Recognition of the toxin HicA by a helical minibinder

This site on the bacterial toxin HicA posed a mixed chemical problem. Flexible, positively charged arginines lay alongside histidines, exposed strand backbone and a small nonpolar patch on a helix. A partner had to cover these groups while compensating them for the water they lost.

The target sequence: MPRKLPQVSGDELLRALKRLGFVEQRQRGSHVHLKRLSDNRRLTVPIHKGKTIPPGTLRAILRDGELSVEDLIANL

The starting binder, of 71 residues: TTEEDEEELEELIDAFIALAESGEGDDAEYYSAYNRALTNIFDREEEDETSLSTLLAETRRALRRLRRRRD

The predicted pose of the binder on its target:
């Protein structure tokens, strides 16, 4: 069973995604767009200073990136 | 017109961001639709330019669908 979803900020998620092979492409307002160069998959991360990402949004990001909760935790 | 199409694409991206930020906060469906639209847009930038008008139409459609869900 997957581990419990951690509470992370957009900045923490962005850092973890970069360690997982995503490269920041563009920032639009409060959203950063990344691409994983190995398979060209793209993700968008909302960055709101001082706020954690809502759990549903975080799950959707992980699902769209084909990342496990364990992948995220290992790269925080 | 390519420059005008690129401007419209940027405006559509901004509209998706505004919609996502104006929602009830935690809405995975908005994120998924937004990320899919952006993925299509950025993939076009790496492909043949002849597909831009198609991407614009698809992106407008996706945005309208999300706006209707709010109504």
């Amino acid at each position: 069973m997957p581990r419990k979803l951690p509470q992370v900020s957009g900045d923490e998620l962005l850092r973890a995604l970069k360690r997982l092979g995503f490269v920041e492409q563009r920032q639009r307002g409060s959203h950063v767009h990344l691409k994983r160069l190995s398979d060209n998959r793209r993700l968008t991360v909302p960055i709101h200073k001082g706020k954690t990402i809502p759990p549903g949004t975080l799950r959707a990001i992980l699902r769209d990136g084909e990342l496990s909760v364990e992948d995220l935790i290992a790269n925080l | 017109t390519t420059e005008e199409d690129e401007e419209e694409l940027e405006e559509l991206i901004d509209a998706f961001i505004a919609l996502a930020e104006s929602g009830e906060g935690d809405d995975a469906e908005y994120y998924s639709a937004y990320n899919r639209a952006l993925t299509n847009i950025f993939d076009r930038e790496e492909e043949d330019e002849t597909s831009l008008s198609t991407l614009l139409a698809e992106t407008r459609r996706a945005l309208r669908r999300l706006r209707r869900r709010r109504d």

All structures and effects on binding here were a prediction model's plausible estimates, not measurements.

The binder initially met HicA through two helices, the first lying by target residues R28 to H31, the second crossing the target's R42 and T44. Each variant was made from the best design so far, called the incumbent. Below, target residues are identified as such, and all others belong to the binder.

1. The first variant combined E10H and Y31F. E10 had formed a salt bridge with target R28, while Y31 had hydrogen-bonded to the backbone of target T44 and rested against HicA's A60, I61 and D64. This form was predicted to grip HicA less tightly and was dropped. No reliable pose emerged, but losing either the carboxylate or the hydroxyl could have removed a polar anchor.

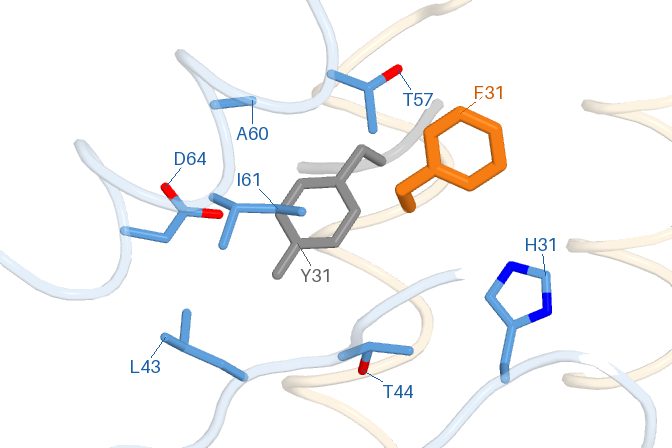
Y31F overlaid on the earlier pose near target T44, A60, I61 and D64, with the old side chain gray, the new orange and target residues blue. These views use one predicted model apiece and draw its polar contacts as dashes; the description keeps to bonds found in a majority of the models.

2. E10D shortened the acid paired with target R28, and T39E replaced a threonine lying against target R42. In predicted binding, this was a step backward, and the starting design stayed. The binder's placement was uncertain, so contacts could not show which mutation was responsible.

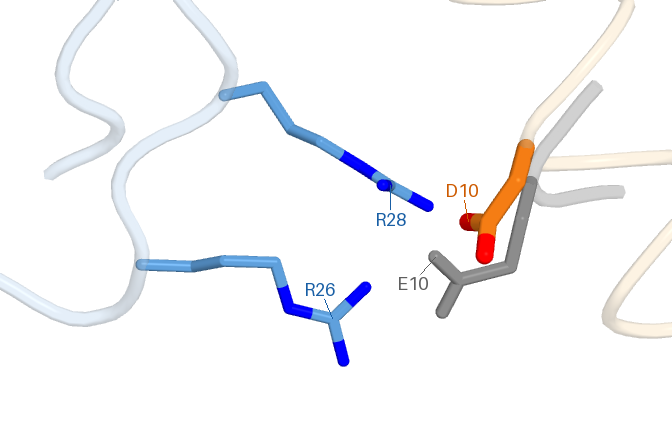
E10D overlaid on the earlier pose beside target R26 and R28.

3. A28P and Y34F altered the second helix, where A28 had grazed target G56 and A60, and Y34 had leaned on target H31 and T44. According to the model, the pair likely enhanced binding, and both were kept. P28 settled against target G56, while F34 had no persistent contact. Proline may have suited this position because helices tolerate it best near their start.

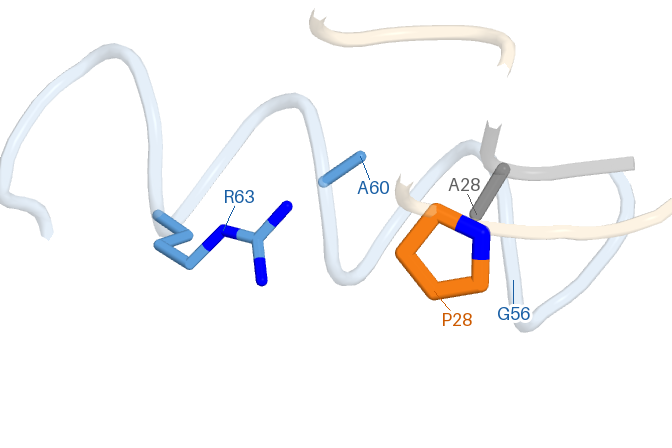
A28P with target G56, A60 and R63.

4. E7D changed a residue that brushed target R28, and E45L removed the acid bridging to target R26. All told, the variant was computed to bind about as well as the incumbent, which remained. Neither new side chain held a contact, suggesting that the bridge from position 45 was dispensable at this stage.

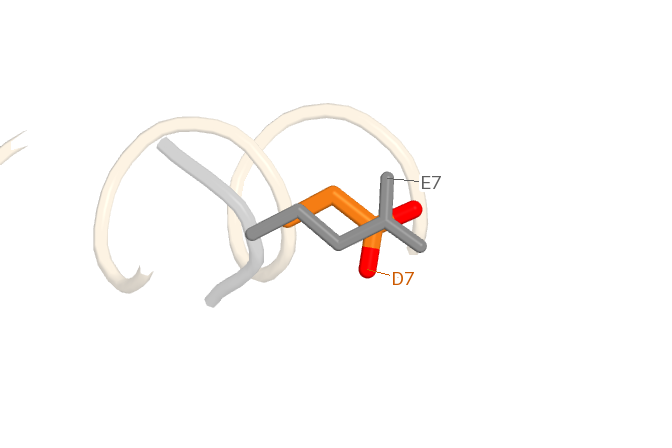
E7D, with the old binder overlaid on the new pose and no target residue close enough to draw.

5. T1P and E49A changed loop residues without lasting target contacts, while I17G removed a first-helix side chain resting on target P46. One would expect this variant to bind more tightly, and it became the incumbent. G17 only skimmed target H31, but I13 now met target R28 and D14 engaged target G29 and S30, although D26 lost its contacts. Removing bulk perhaps let the helix reseat against the target loop.

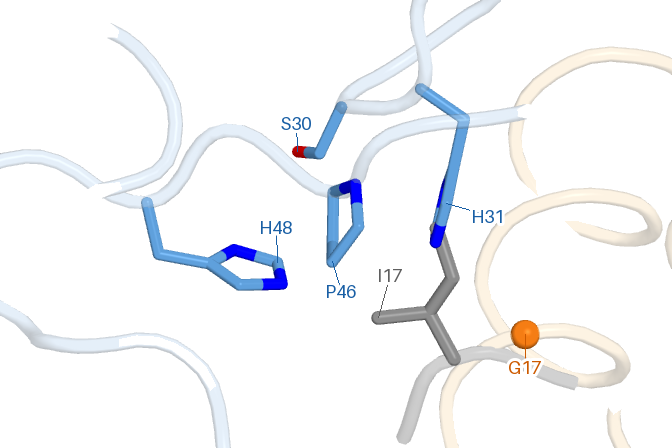
I17G with target S30, H31, P46 and H48.

6. E10D returned, now with E24A. E10 had lain against target R28 and G29, whereas E24 had no regular partner. Through these mutations the predicted affinity rose, and both were carried forward. D10 added a salt bridge to target R28 and a hydrogen bond to the backbone of target G29, and A24 lightly touched HicA's helix. The shorter acid plausibly fitted the reseated interface better.

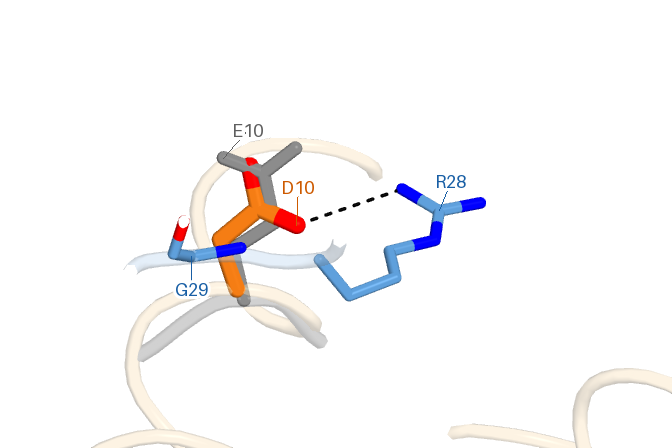
E10D with target R28 and G29.

7. I13F and P28L enlarged residues that had rested on target R28 and R63, respectively. This form gripped HicA far less tightly in the model and was discarded. With no dependable pose, crowding at either position was only a possible explanation.

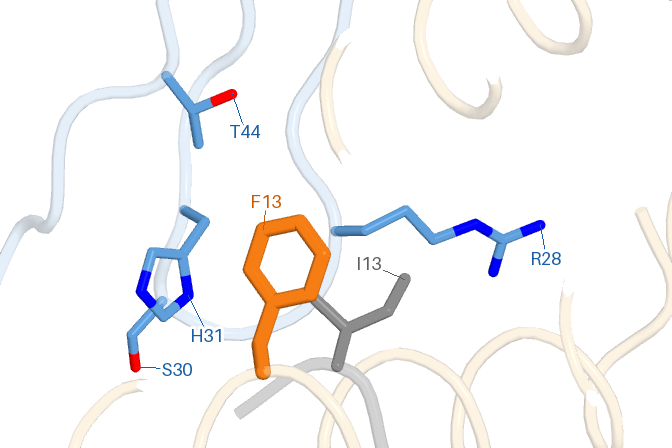
I13F overlaid on the earlier pose near target R28, S30 and H31.

8. E21K, T39V and D43N came together. E21 had hydrogen-bonded to target H31, T39 to target H33, and D43 had paired with target R42. For predicted binding, this was a large step backward from the incumbent. The pose was unresolved, but reversing one negative charge and erasing another probably suited the basic surface poorly, and valine lacked threonine's hydroxyl.

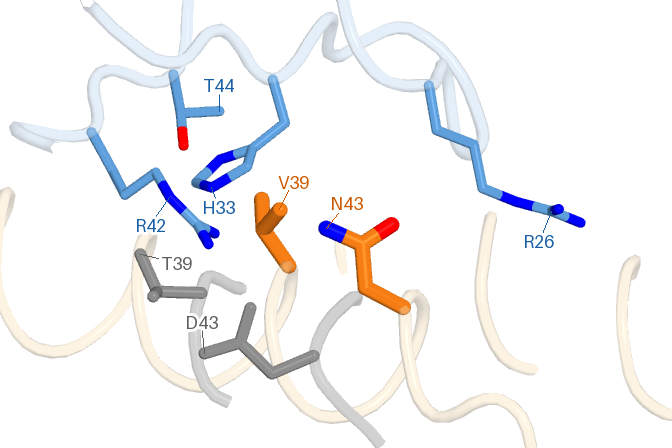
T39V and D43N overlaid on the earlier pose near target H33 and R42.

9. T39D altered the threonine beside target H33 and R42, and F42Q replaced a ring lying against target R26, R28 and H33. By the model's account, the pair likely diminished binding greatly, and neither was kept. No trustworthy pose was found. Glutamine may have been a poor substitute for a flat face, though an acid at 39 had also accompanied the loss in variant 2.

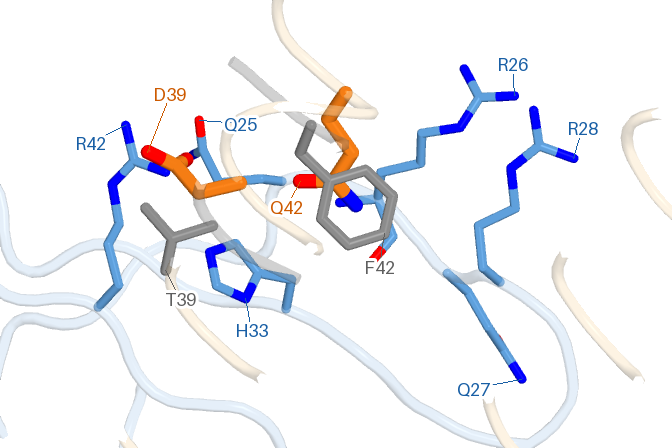
F42Q and T39D overlaid on the earlier pose near target R26, R28, H33 and R42.

10. E21R reversed the charge beside target H31, P46 and T57, while F42Y added a hydroxyl to the ring against target R26, R28 and H33. Overall, the variant was predicted to bind much more weakly and was set aside. Its placement was doubtful; charge repulsion and the cost of burying a hydroxyl were both candidate causes.

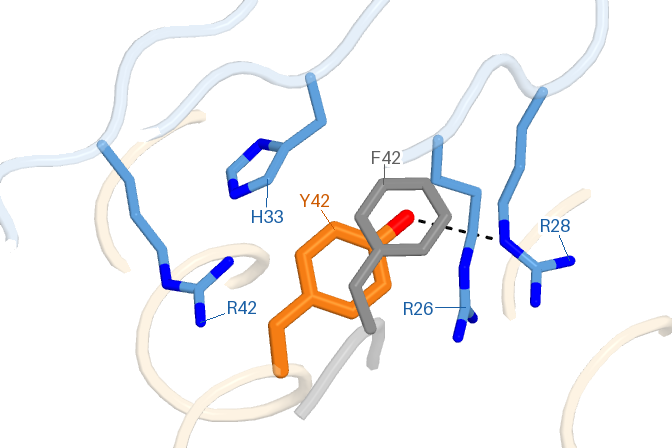
F42Y with target R26, R28, H33 and R42.

11. D14S and E45D changed two acids. D14 had hydrogen-bonded to target H31 and the backbone of target S30, and E45 had bridged to target R26 and R28. One would expect far weaker binding than the incumbent's, and the variant was dropped. Neither replacement held a contact, and D10 and E21 lost packing too, as though D14 had helped position the whole first helix.

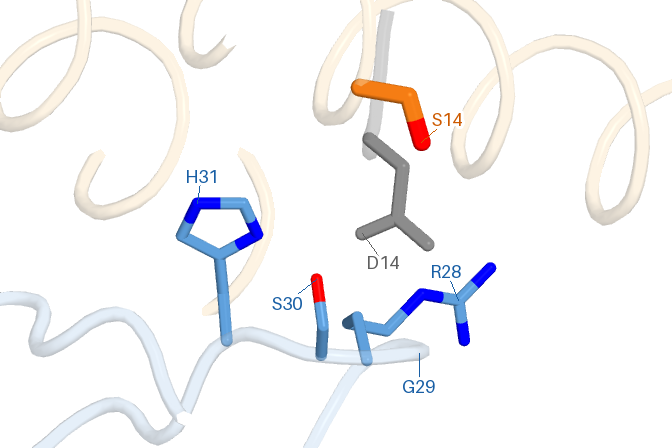
D14S with target R28, G29, S30 and H31.

12. L9T, D10A and S32A trimmed three side chains. L9 and D10 had engaged target R28, D10 also target G29, and S32 had hydrogen-bonded to target D64. With these mutations the computed affinity fell steeply, and the incumbent stood. No clear pose remained, but alanine's inability to replace the polar bonds offered a likely reason.

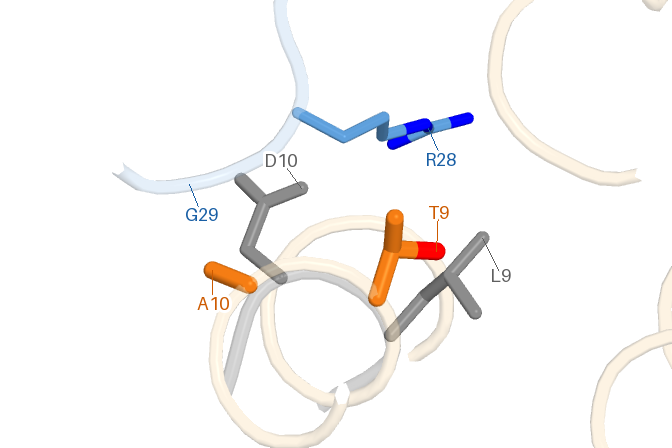
D10A and L9T overlaid on the earlier pose beside target R28 and G29.

13. L38M changed a second-helix residue resting on target T44, and R44L replaced an arginine with no lasting partner. The resulting form was predicted to grip more tightly and became the incumbent. M38 only brushed target H33 and T44, and L44 stayed unengaged, so contacts did not explain the gain. Shedding a positive charge may have helped.

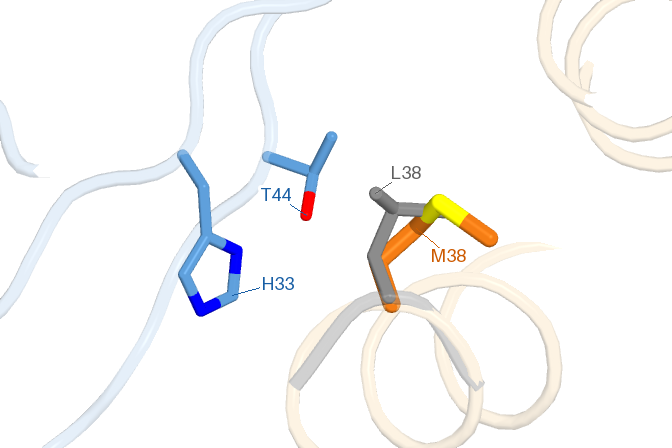
L38M with target H33 and T44.

14. L9A, E21Y and E46N followed. L9 had touched target R28, E21 had met target H31, P46 and T57, and E46 had grazed target Q25. In modelled binding, this was a major retreat and was not pursued. Y21 lay against target P54, A9 scarcely reached target R28, and D14 lost its hydrogen bond to target H31, suggesting a loosened first helix.

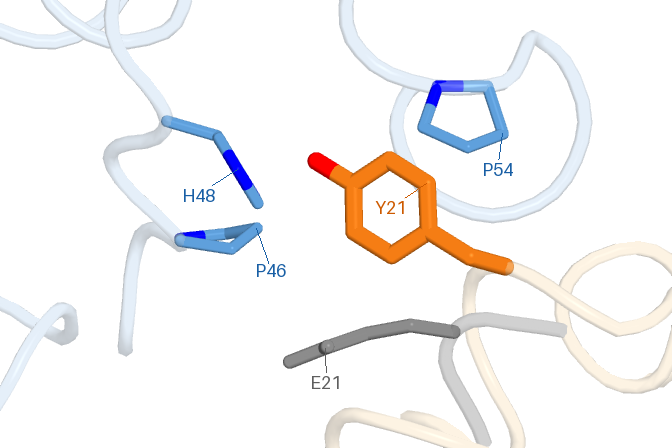
E21Y near target P46, H48 and P54, with the old binder overlaid on the new pose.

15. F34L, F42H and E46A altered the second helix. F34 had by now settled on target H31 and T44, F42 lay against target R26, R28 and H33, and E46 skimmed target Q25. The model indicated that binding likely diminished sharply, so the incumbent remained. L34 kept its partners, but H42 left the arginines for target Q25 while retaining target H33, and first-helix contacts shifted. Losing the phenyl ring at 42 seemed the likeliest cause.

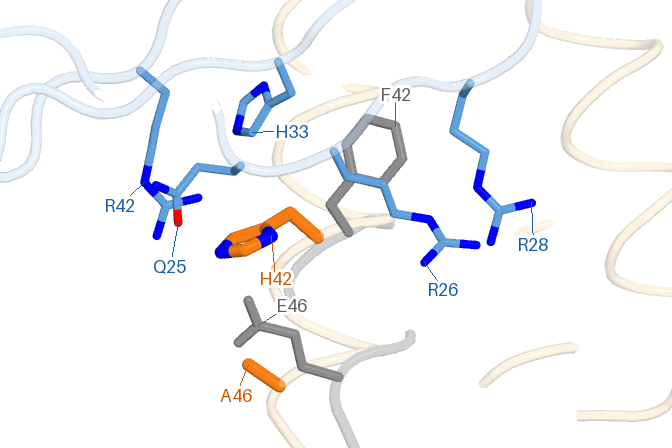
F42H and E46A with target Q25, R26, R28 and H33.

16. D14Y and E21R replaced acids that had both hydrogen-bonded to target H31. Taken together, they were predicted to make binding much weaker and were rejected. The model could not place the binder securely. A bulky ring by the target loop and a positive charge near a basic surface were each plausible liabilities.

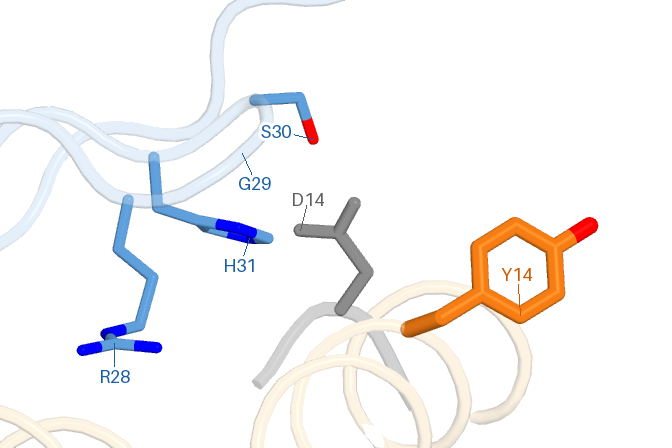
D14Y with target R28, G29, S30 and H31.

17. I13V, E29F and Y31E were combined. I13 had contacted target R28 and H31, E29 had no stable partner, and Y31 had spanned target T44 and the helical patch. This variant would be expected to bind far more weakly, and it was not kept. The binder adopted a different pose, with E31 bridging to target R63 and V13 and F29 unengaged. A carboxylate presumably could not fill tyrosine's partly nonpolar seat.

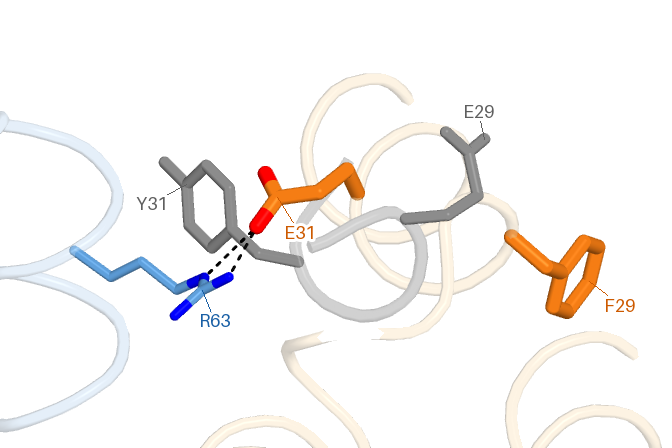
Y31E and E29F with target R63, the old binder overlaid on the new pose.

18. E45D shortened the acid paired with target R26 and R28, and E46A removed one grazing target Q25. Through this pair the predicted affinity rose, and both were retained. D45 kept the salt bridges and also lay against target R26, while F42 gained contact with target Q27. The shorter acid perhaps allowed a closer fit. The losses in variants 11 and 15 thus probably arose from the accompanying mutations.

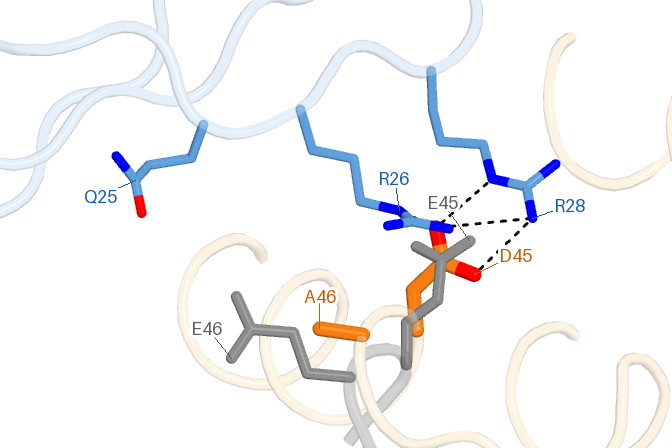
E45D and E46A with target Q25, R26 and R28.

19. D10E lengthened the acid bonded to target R28 and G29, and D43R reversed the charge paired with target R42. This form was modelled as gripping less tightly, and the incumbent stayed. E10 touched the same residues without the polar bonds, and R43 sat close to the like charge of target R42. Either effect could have accounted for the loss.

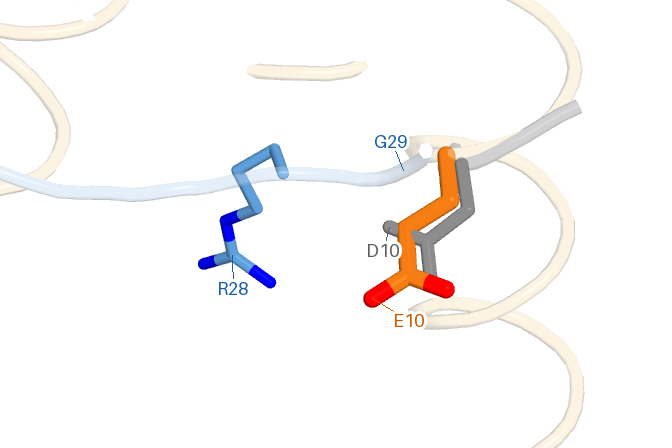
D10E with target R28 and G29.

The best design overall was variant 18, which had a confidently modelled interface and was predicted to bind far better than the start. It carried T1P, E10D, I17G, E24A, A28P, Y34F, L38M, R44L, E45D, E46A and E49A.

Its sequence: PTEEDEEELDELIDAFGALAESGAGDDPEYYSAFNRAMTNIFDLDAEDATSLSTLLAETRRALRRLRRRRD

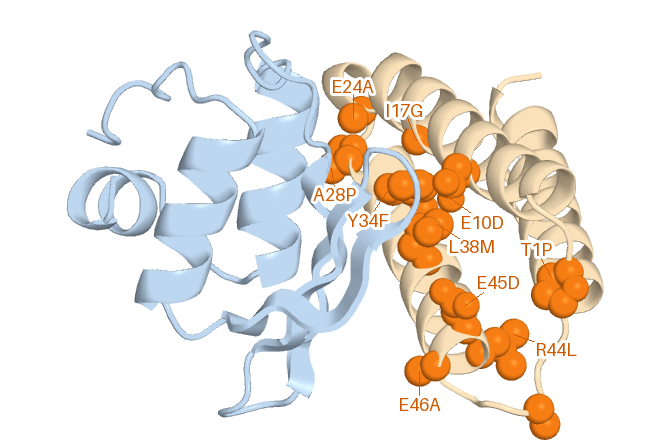
The whole final complex, with HicA pale blue, the binder pale orange and side chains that differ from the start as orange spheres.

Because mutations always came in groups, the preferences of single positions remained inferences. The predictions favored acids of suitable reach facing HicA's arginines: D10 at target R28, D43 at target R42, and D45 at target R26 and R28. Along the first helix, they favored D14 hydrogen-bonding to target S30 and H31, aliphatic L9 and I13 against target R28, minimal bulk at 17, and glutamate at 21.

On the second helix, they favored Y31, joining the backbone of target T44 to the nonpolar patch, and F42, lying against target R26, R28 and H33. Between them, F34 and M38 covered target T44, while N35, which was never varied, hydrogen-bonded to the target strand. The predictions disfavored variants that placed a positive charge at 21 or 43, put an acid at 39, removed the carboxylate at 10 or 14, or replaced Y31 or F42, even with a closely related ring.